Interviewer: The target is a nucleoid-associated protein from Thermomonosporaceae: MDADREKLQAELRQIEERAGKIREELSALAIEAKSNDGLIEVTVVGQGRLHALTLDPRVKRLDVEELAERIVGMTNDALDLLHHETAAKMREAFPEFTDDLPFGGEESPWRV

The starting binder is a nanobody, numbered sequentially along its chain: EVQLVESGGGLVQAGGSLRLSCVASGIPLSYAAMAWYRQPPGNERDWVATIMQFSIHYADSVKGRFTVSRDNAKNTLYLQMNSLEPEDTATYYCWDMDLGIWGQGTLVTVSS

The two are predicted to dock like this:
């Protein structure tokens, strides 16, 4: 009775420690994306924030609309990778929970 | 039904080159986030490269030697492998990031 409660509380503390560790790992994620021609670099970080944008001066040869489309596209590519990495790390850290969701397990990672 | 089929694997001498193909059916590959993975004999599957709409990402071990591309008219993803080393020996898989589906794999053996 008390021994069973103490065992359950120890197991919950272990889950909480694992959750804290994965939260730190996710907060430290950074995705760097570079265009094929090397003219544009973006970095997004853990909470889905754009951290850095670097433009080579040669981008001035592009139409501003083309430049804007590339920046948006590369930022969205980097965010998609960040989301995918987040989901993969969550599945790795908590494999016992990924297939037990009653409403489907293949939806976006933010639904976990 | 969506299928990914890899081909182009074989035996090659160290320092040689191969080009792998991944043909998709049932989905268009244009703008899809696609990846190459490899599984060395007796080991876990390792990430090789990812191609997205606006960016391409490589594992450090293959940068400068491997190139990913796609041909949207042929619905085909390519992996050009140059300067092959025995450590590149593996079964190579293509993978669709959004759908989470794998191809059947193609074996690459690099002899010294």
């Amino acid at each position: 009775m008390d021994a069973d409660r103490e065992k359950l509380q120890a197991e919950l503390r272990q889950i909480e420690e694992r959750a804290g560790k994965i939260r730190e790992e996710l907060s430290a994620l950074a995705i760097e994306a570079k265009s094929n021609d090397g003219l544009i670099e973006v970095t997004v970080v853990g909470q889905g924030r754009l951290h850095a944008l670097t433009l080579d001066p040669r981008v001035k040869r592009l139409d501003v609309e083309e430049l804007a489309e590339r920046i948006v596209g590369m930022t969205n590519d980097a965010l998609d990778l960040l989301h995918h990495e987040t989901a993969a790390k969550m599945r790795e850290a908590f494999p016992e929970f990924t297939d037990d969701l009653p409403f489907g397990g293949e939806e976006s990672p933010w639904r976990v | 039904e969506v299928q990914l089929v890899e081909s182009g694997g074989g035996l090659v001498q160290a320092g040689g080159s191969l080009r792998l193909s991944c043909v998709a059916s049932g989905i268009p590959l244009s703008y899809a986030a696609m990846a190459w993975y490899r599984q060395p004999p007796g080991n876990e599957r390792d990430w090789v490269a990812t191609i997205m709409q606006f960016s391409i990402h490589y594992a450090d071990s293959v940068k400068g030697r491997f190139t990913v591309s796609r041909d949207n008219a042929k619905n085909t993803l390519y992996l050009q492998m140059n300067s092959l080393e025995p450590e590149d020996t593996a079964t190579y898989y293509c993978w669709d990031m959004d759908l989470g589906i794998w191809g059947q794999g193609t074996l690459v053996t690099v002899s010294s």

Where do they meet?

Designer: The binder's CDR2 loop lies against a target helix, from Glu69 to Leu81, and a neighbouring strand and loop, from Glu32 to Asn36. CDR3 reaches His84, further along that helix. All structures and outcomes here are predictions, with no affinity measurements behind them.

Interviewer: Each step is compared with the best design so far, the reference. What does Met52Tyr/Ile56Thr do?

Designer: In CDR2, Met52 rests on the target's Asp77 and Leu81, and Ile56 on its Asn36. The pair ranks lower, and no reliable binding pose emerges. Tyrosine may be too bulky or threonine too polar, but their effects cannot be separated.

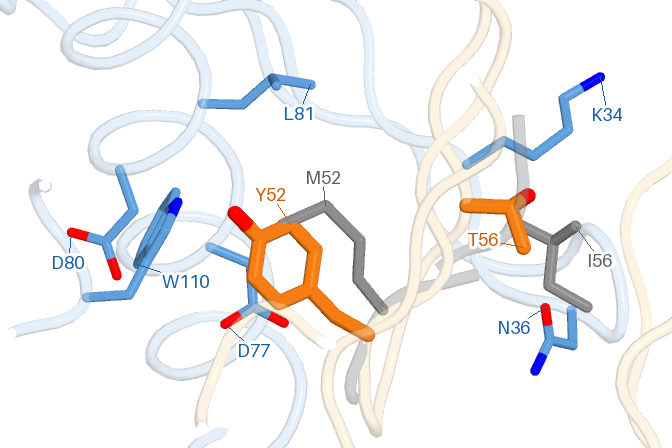
Met52Tyr/Ile56Thr, with old side chains gray, new ones orange, and target residues, including Asn36, Asp77 and Leu81, blue. Dashes in these pictures mark polar contacts in a single prediction; a bond that most other predictions lack is treated as absent in the text.

Interviewer: What about Gln53Asn?

Designer: Gln53, also in CDR2, only grazes the target's Asp77. The ranking is essentially unchanged. The shorter amide grazes the same residue, so that extra length seems to matter little.

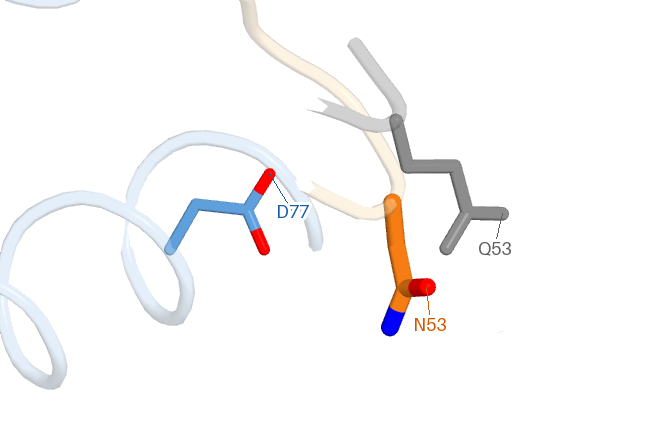
Gln53Asn beside target Asp77.

Interviewer: And its neighbour, with Phe54Leu?

Designer: Phe54 covers Glu69, Arg70, Gly73, Met74 and Asp77 on the target helix, and its backbone hydrogen-bonds to Asp77. Leucine ranks lower, leaving the binder's placement uncertain. Glycine leaves a shallow patch on a helix, which a flat ring probably covers better than a branched chain.

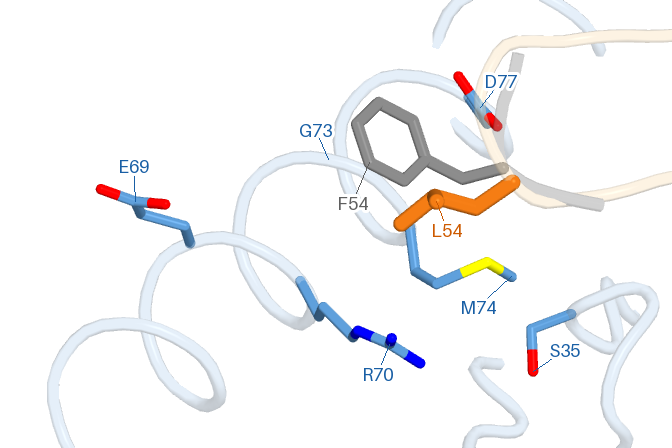
Phe54Leu with target Arg70, Gly73, Met74 and Asp77.

Interviewer: How does Phe54Pro/His57Leu fare?

Designer: It replaces that ring along with CDR2's His57, which hydrogen-bonds to the target's Glu32 backbone and touches Ala33 and Leu81. This ranks lower, with no dependable pose. Proline could distort the loop and leucine cannot make histidine's hydrogen bond, so either might be responsible.

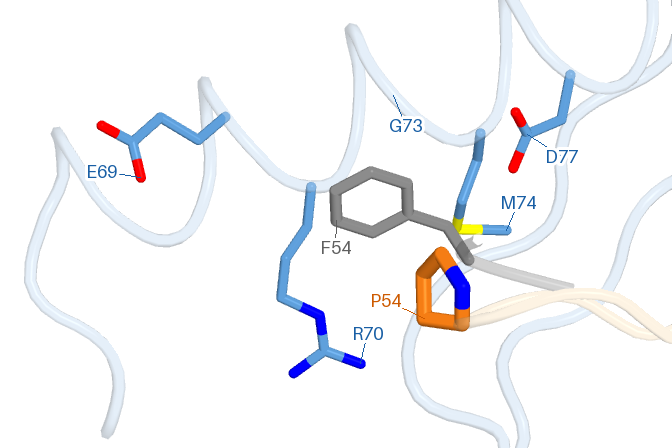
Phe54Pro with target Arg70, Gly73, Met74 and Asp77.

Interviewer: What happens with Thr50Ala?

Designer: Thr50, at the start of CDR2, just brushes the target's Leu81. The variant ranks about level and is not kept. The binder shifts: Ala50 and Trp47 meet target Leu81, and His57 meets target Ala78, while Met52 leaves Leu81 and Phe54 leaves Glu69 and Arg70. Binder Glu44 also nears the target's like-charged Glu92. Gains and losses plausibly cancel.

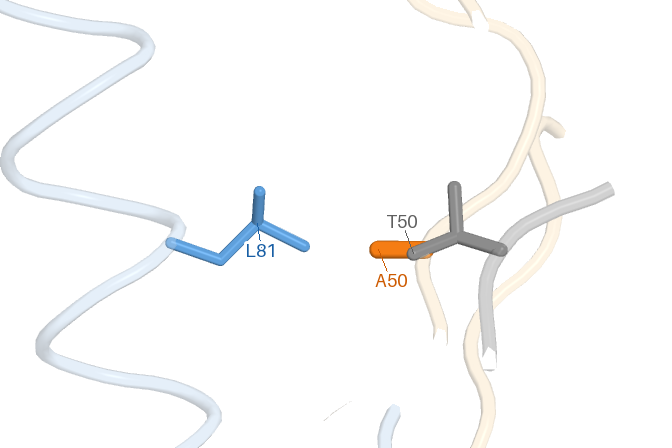
Thr50Ala beside target Leu81.

Interviewer: And Met52Ile/Trp95Met?

Designer: Met52 lies against the target's Asp77 and Leu81, and CDR3's Trp95 against its His84. The design ranks lower and cannot be placed with confidence. Branching at 52 or losing the broad ring at 95 could spoil the fit.

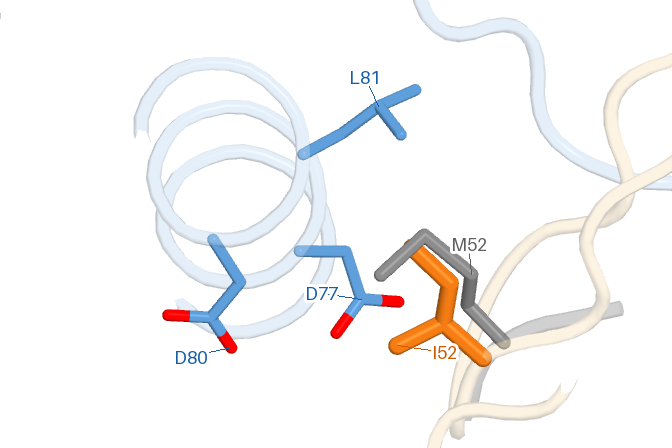
Met52Ile with target Asp77, Asp80 and Leu81.

Interviewer: What comes of Thr50Ala/Gln53Gly?

Designer: Both original residues make only glancing contact, with target Leu81 and Asp77 respectively. Together the substitutions rank lower, without a trustworthy pose. Since Thr50Ala alone is neutral, suspicion falls on glycine, which may loosen the loop, or on the combination.

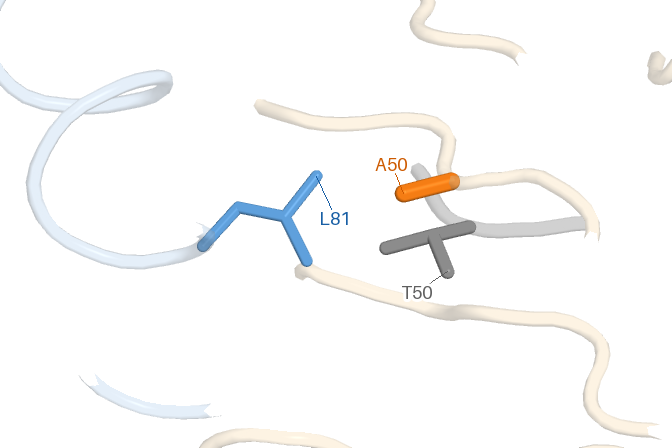
Thr50Ala near target Leu81.

Interviewer: What about Ser55Ala?

Designer: Ser55, in CDR2, hydrogen-bonds to the target's Asp77 through both backbone and side chain. Alanine ranks far higher and becomes the reference. It keeps the backbone bond and nestles against Asp77. Binder Ile56 gains a backbone-to-backbone hydrogen bond with target Lys34, and Thr50 settles on target Leu81, though Phe54 loses Glu69. A small nonpolar side chain may let the loop sit closer to the strand, outweighing the lost hydroxyl bond.

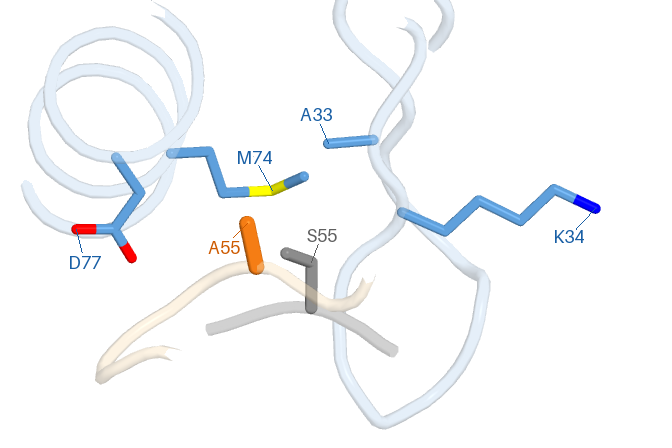
Ser55Ala among target Ala33, Lys34, Met74 and Asp77.

Interviewer: And Ala55Tyr?

Designer: Ala55 sits against target Asp77 and bonds to it through the backbone. With tyrosine the design ranks far lower and has no convincing pose. The space between helix and strand is probably too tight for a large ring.

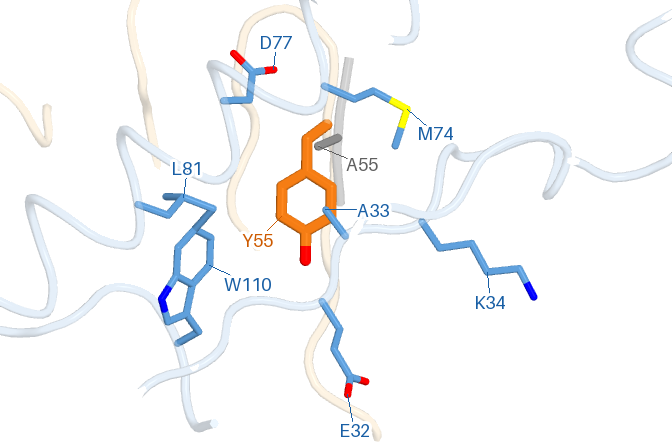
Ala55Tyr with target Lys34, Met74, Asp77 and nearby residues.

Interviewer: How does Phe54His/His57Phe compare?

Designer: In this reference, Phe54 covers the target's Arg70, Gly73, Met74 and Asp77, while His57 touches its Ile31 and Leu81 and bonds to the Glu32 backbone. The pair ranks lower. Phe57 spreads across strand and helix, but His54 covers only Gly73 and Met74, retaining the backbone bond to Asp77. The pose shifts, taking binder Thr50 and Met52 off Leu81 and Ala55's side chain off Asp77. Those losses may outweigh the new packing.

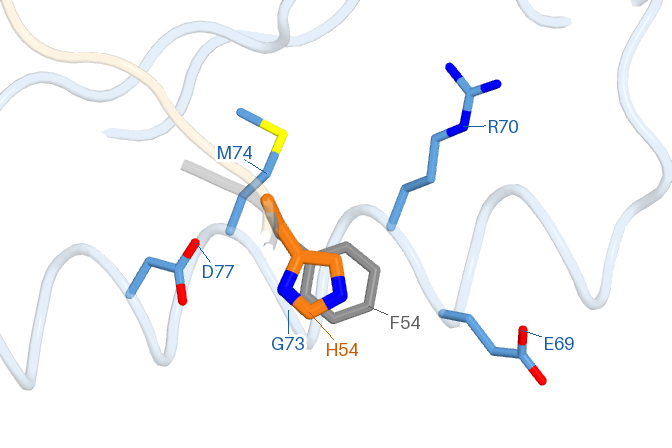
Phe54His with target Arg70, Gly73, Met74 and Asp77.

Interviewer: What about Phe54Ser/Gly100Asn?

Designer: Phe54 covers the helix patch around target Gly73, whereas Gly100 in CDR3 has no lasting contact. The result ranks far lower, its pose unresolved. Losing the ring is the likelier cause, although replacing glycine could also disturb CDR3.

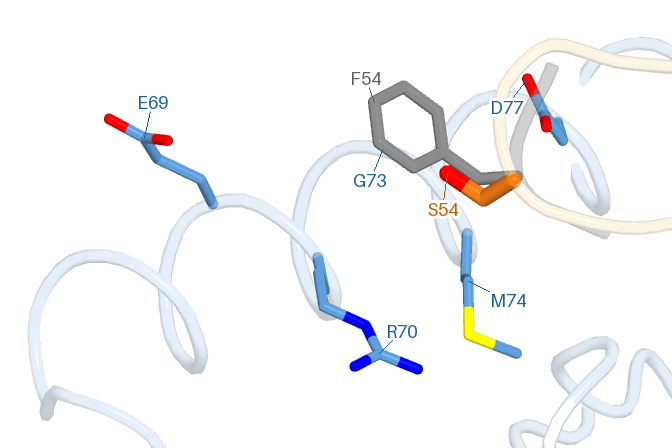
Phe54Ser with target Arg70, Gly73, Met74 and Asp77.

Interviewer: And Thr50Leu/Trp95Phe?

Designer: Thr50 touches target Leu81, and Trp95 now lies against target Phe103 and Pro109. This design ranks far lower. Leu50 still reaches Leu81, but Phe95 finds no stable partner, and binder Ala55 loses its packing against Asp77. The smaller ring may fall short of the target's loop, though Leu50 could share the blame.

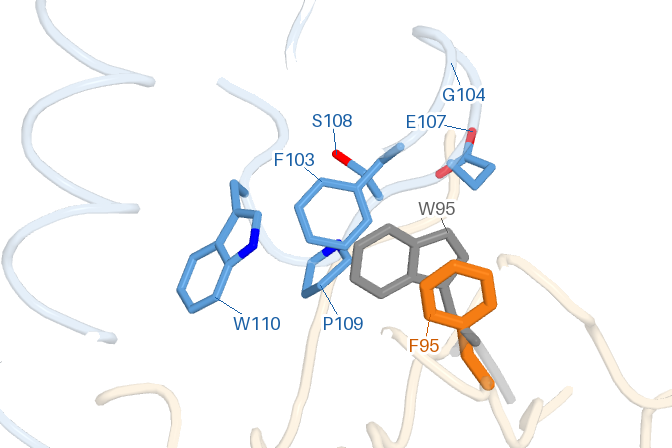
Trp95Phe with target Phe103, Pro109 and Trp110.

Interviewer: What does Asp98Ala do?

Designer: Asp98, in CDR3, makes no consistent contact with the target. The ranking hardly moves, so the reference stays. The pose shifts and Ala98 skims target Trp110 and Arg111, apparently too lightly to matter.

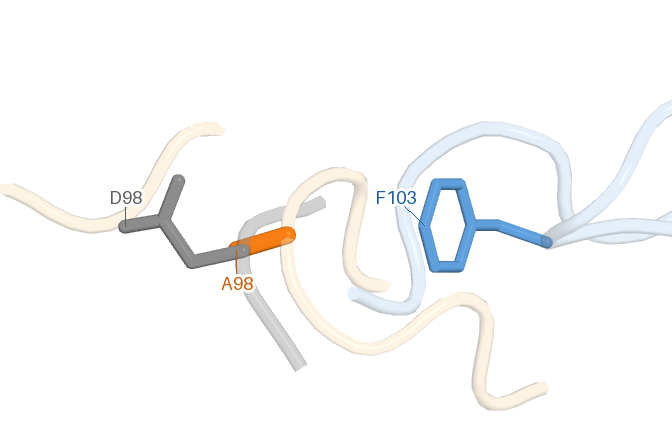
Asp98Ala with target Phe103.

Interviewer: How about Ile56Leu/His57Phe?

Designer: Ile56 touches target Asn36 and pairs with the Lys34 backbone; His57 touches target Ile31 and Leu81 and bonds to the Glu32 backbone. The combination ranks far higher and becomes the reference. Leu56 keeps isoleucine's contacts, while Phe57 spans Ile31, Glu32 and Ala33 on the strand and Asp77, Ala78 and Leu81 on the helix. Binder Ala55 gains target Met74, as Thr50 and Met52 leave Leu81. Phenylalanine plausibly suits this largely nonpolar groove, but it makes the same contacts in the lower-ranking Phe54His/His57Phe, so it cannot take sole credit.

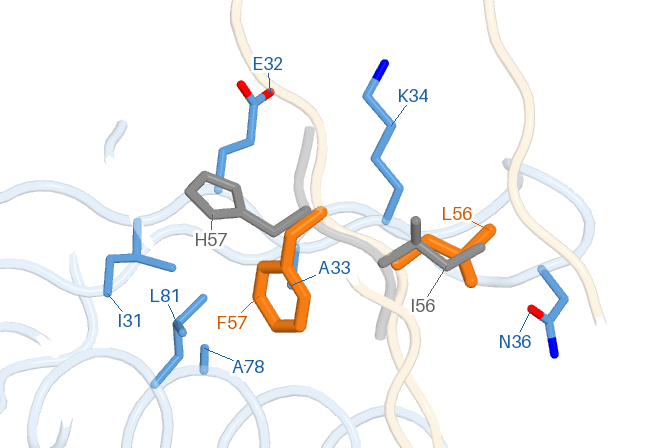
Ile56Leu/His57Phe with target Ile31, Lys34, Asn36, Ala78 and Leu81.

Interviewer: And Phe54His on this reference?

Designer: Phe54 here covers target Glu69, Arg70, Gly73 and Met74, with its backbone bonded to Asp77. Histidine ranks about the same and is not carried forward. It keeps that bond and lies on Gly73, Met74 and Asp77, so another flat ring seems adequate. This variant differs from the earlier Phe54His/His57Phe design only by Leu56, suggesting that leucine matters, although its own contacts do not show why.

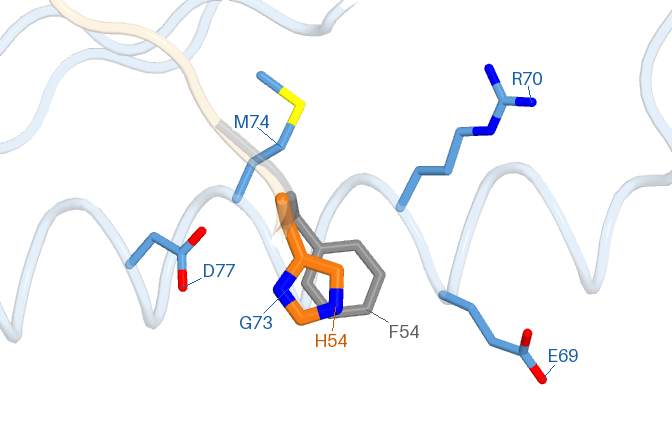
Phe54His with target Glu69, Arg70, Gly73, Met74 and Asp77.

Interviewer: What happens with Leu56Tyr?

Designer: Leu56 touches target Asn36 and pairs with the Lys34 backbone. Tyrosine ranks far lower. Both contacts persist, and the binder's framework Tyr37 gains target Glu107, but Phe57 loses Asp77 and Ala78. The larger side chain may tilt its neighbour away from the target helix.

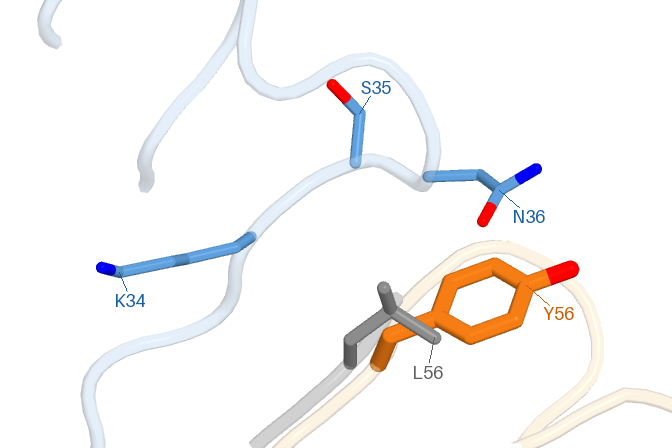
Leu56Tyr beside target Lys34, Ser35 and Asn36.

Interviewer: Which design is best overall?

Designer: Ser55Ala/Ile56Leu/His57Phe, which ranks far higher than the start and has a confidently predicted interface: EVQLVESGGGLVQAGGSLRLSCVASGIPLSYAAMAWYRQPPGNERDWVATIMQFALFYADSVKGRFTVSRDNAKNTLYLQMNSLEPEDTATYYCWDMDLGIWGQGTLVTVSS

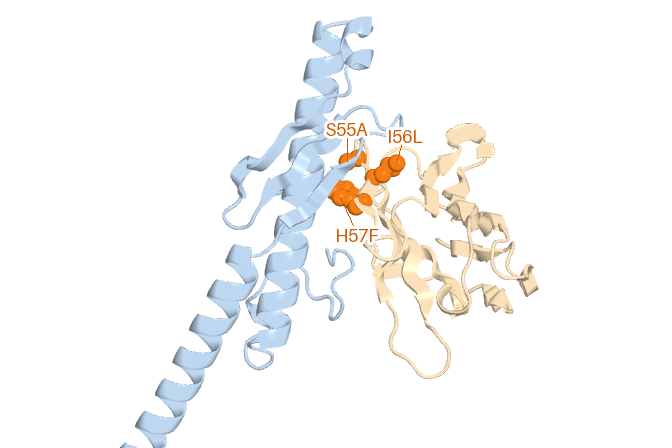
The whole final complex, with the target pale blue, the binder pale orange and the Ser55Ala/Ile56Leu/His57Phe side chains as orange spheres.

Interviewer: What does this target want from a binder?

Designer: The predictions favor a CDR2 whose backbone hydrogen-bonds to the target's Asp77 and Lys34. On that loop, they favor a flat ring at 54 over target Gly73 and Met74, a small alanine at 55, and leucine at 56 together with phenylalanine at 57, which bridges strand and helix.

Around this core, binder Met52 meets target Asp77, Met97 meets His84, and Lys63 forms a salt bridge with Glu32. The binder's aromatic Tyr37, Trp47, Trp95 and Trp102 hold the target loop from Glu107 to Trp110, though no step tests these supporting positions alone.

The predictions disfavor tyrosine at 55 or 56 and leucine at 54. On the weaker evidence of paired substitutions, they also argue against proline or serine at 54, glycine at 53, and replacing Met52 or Trp95.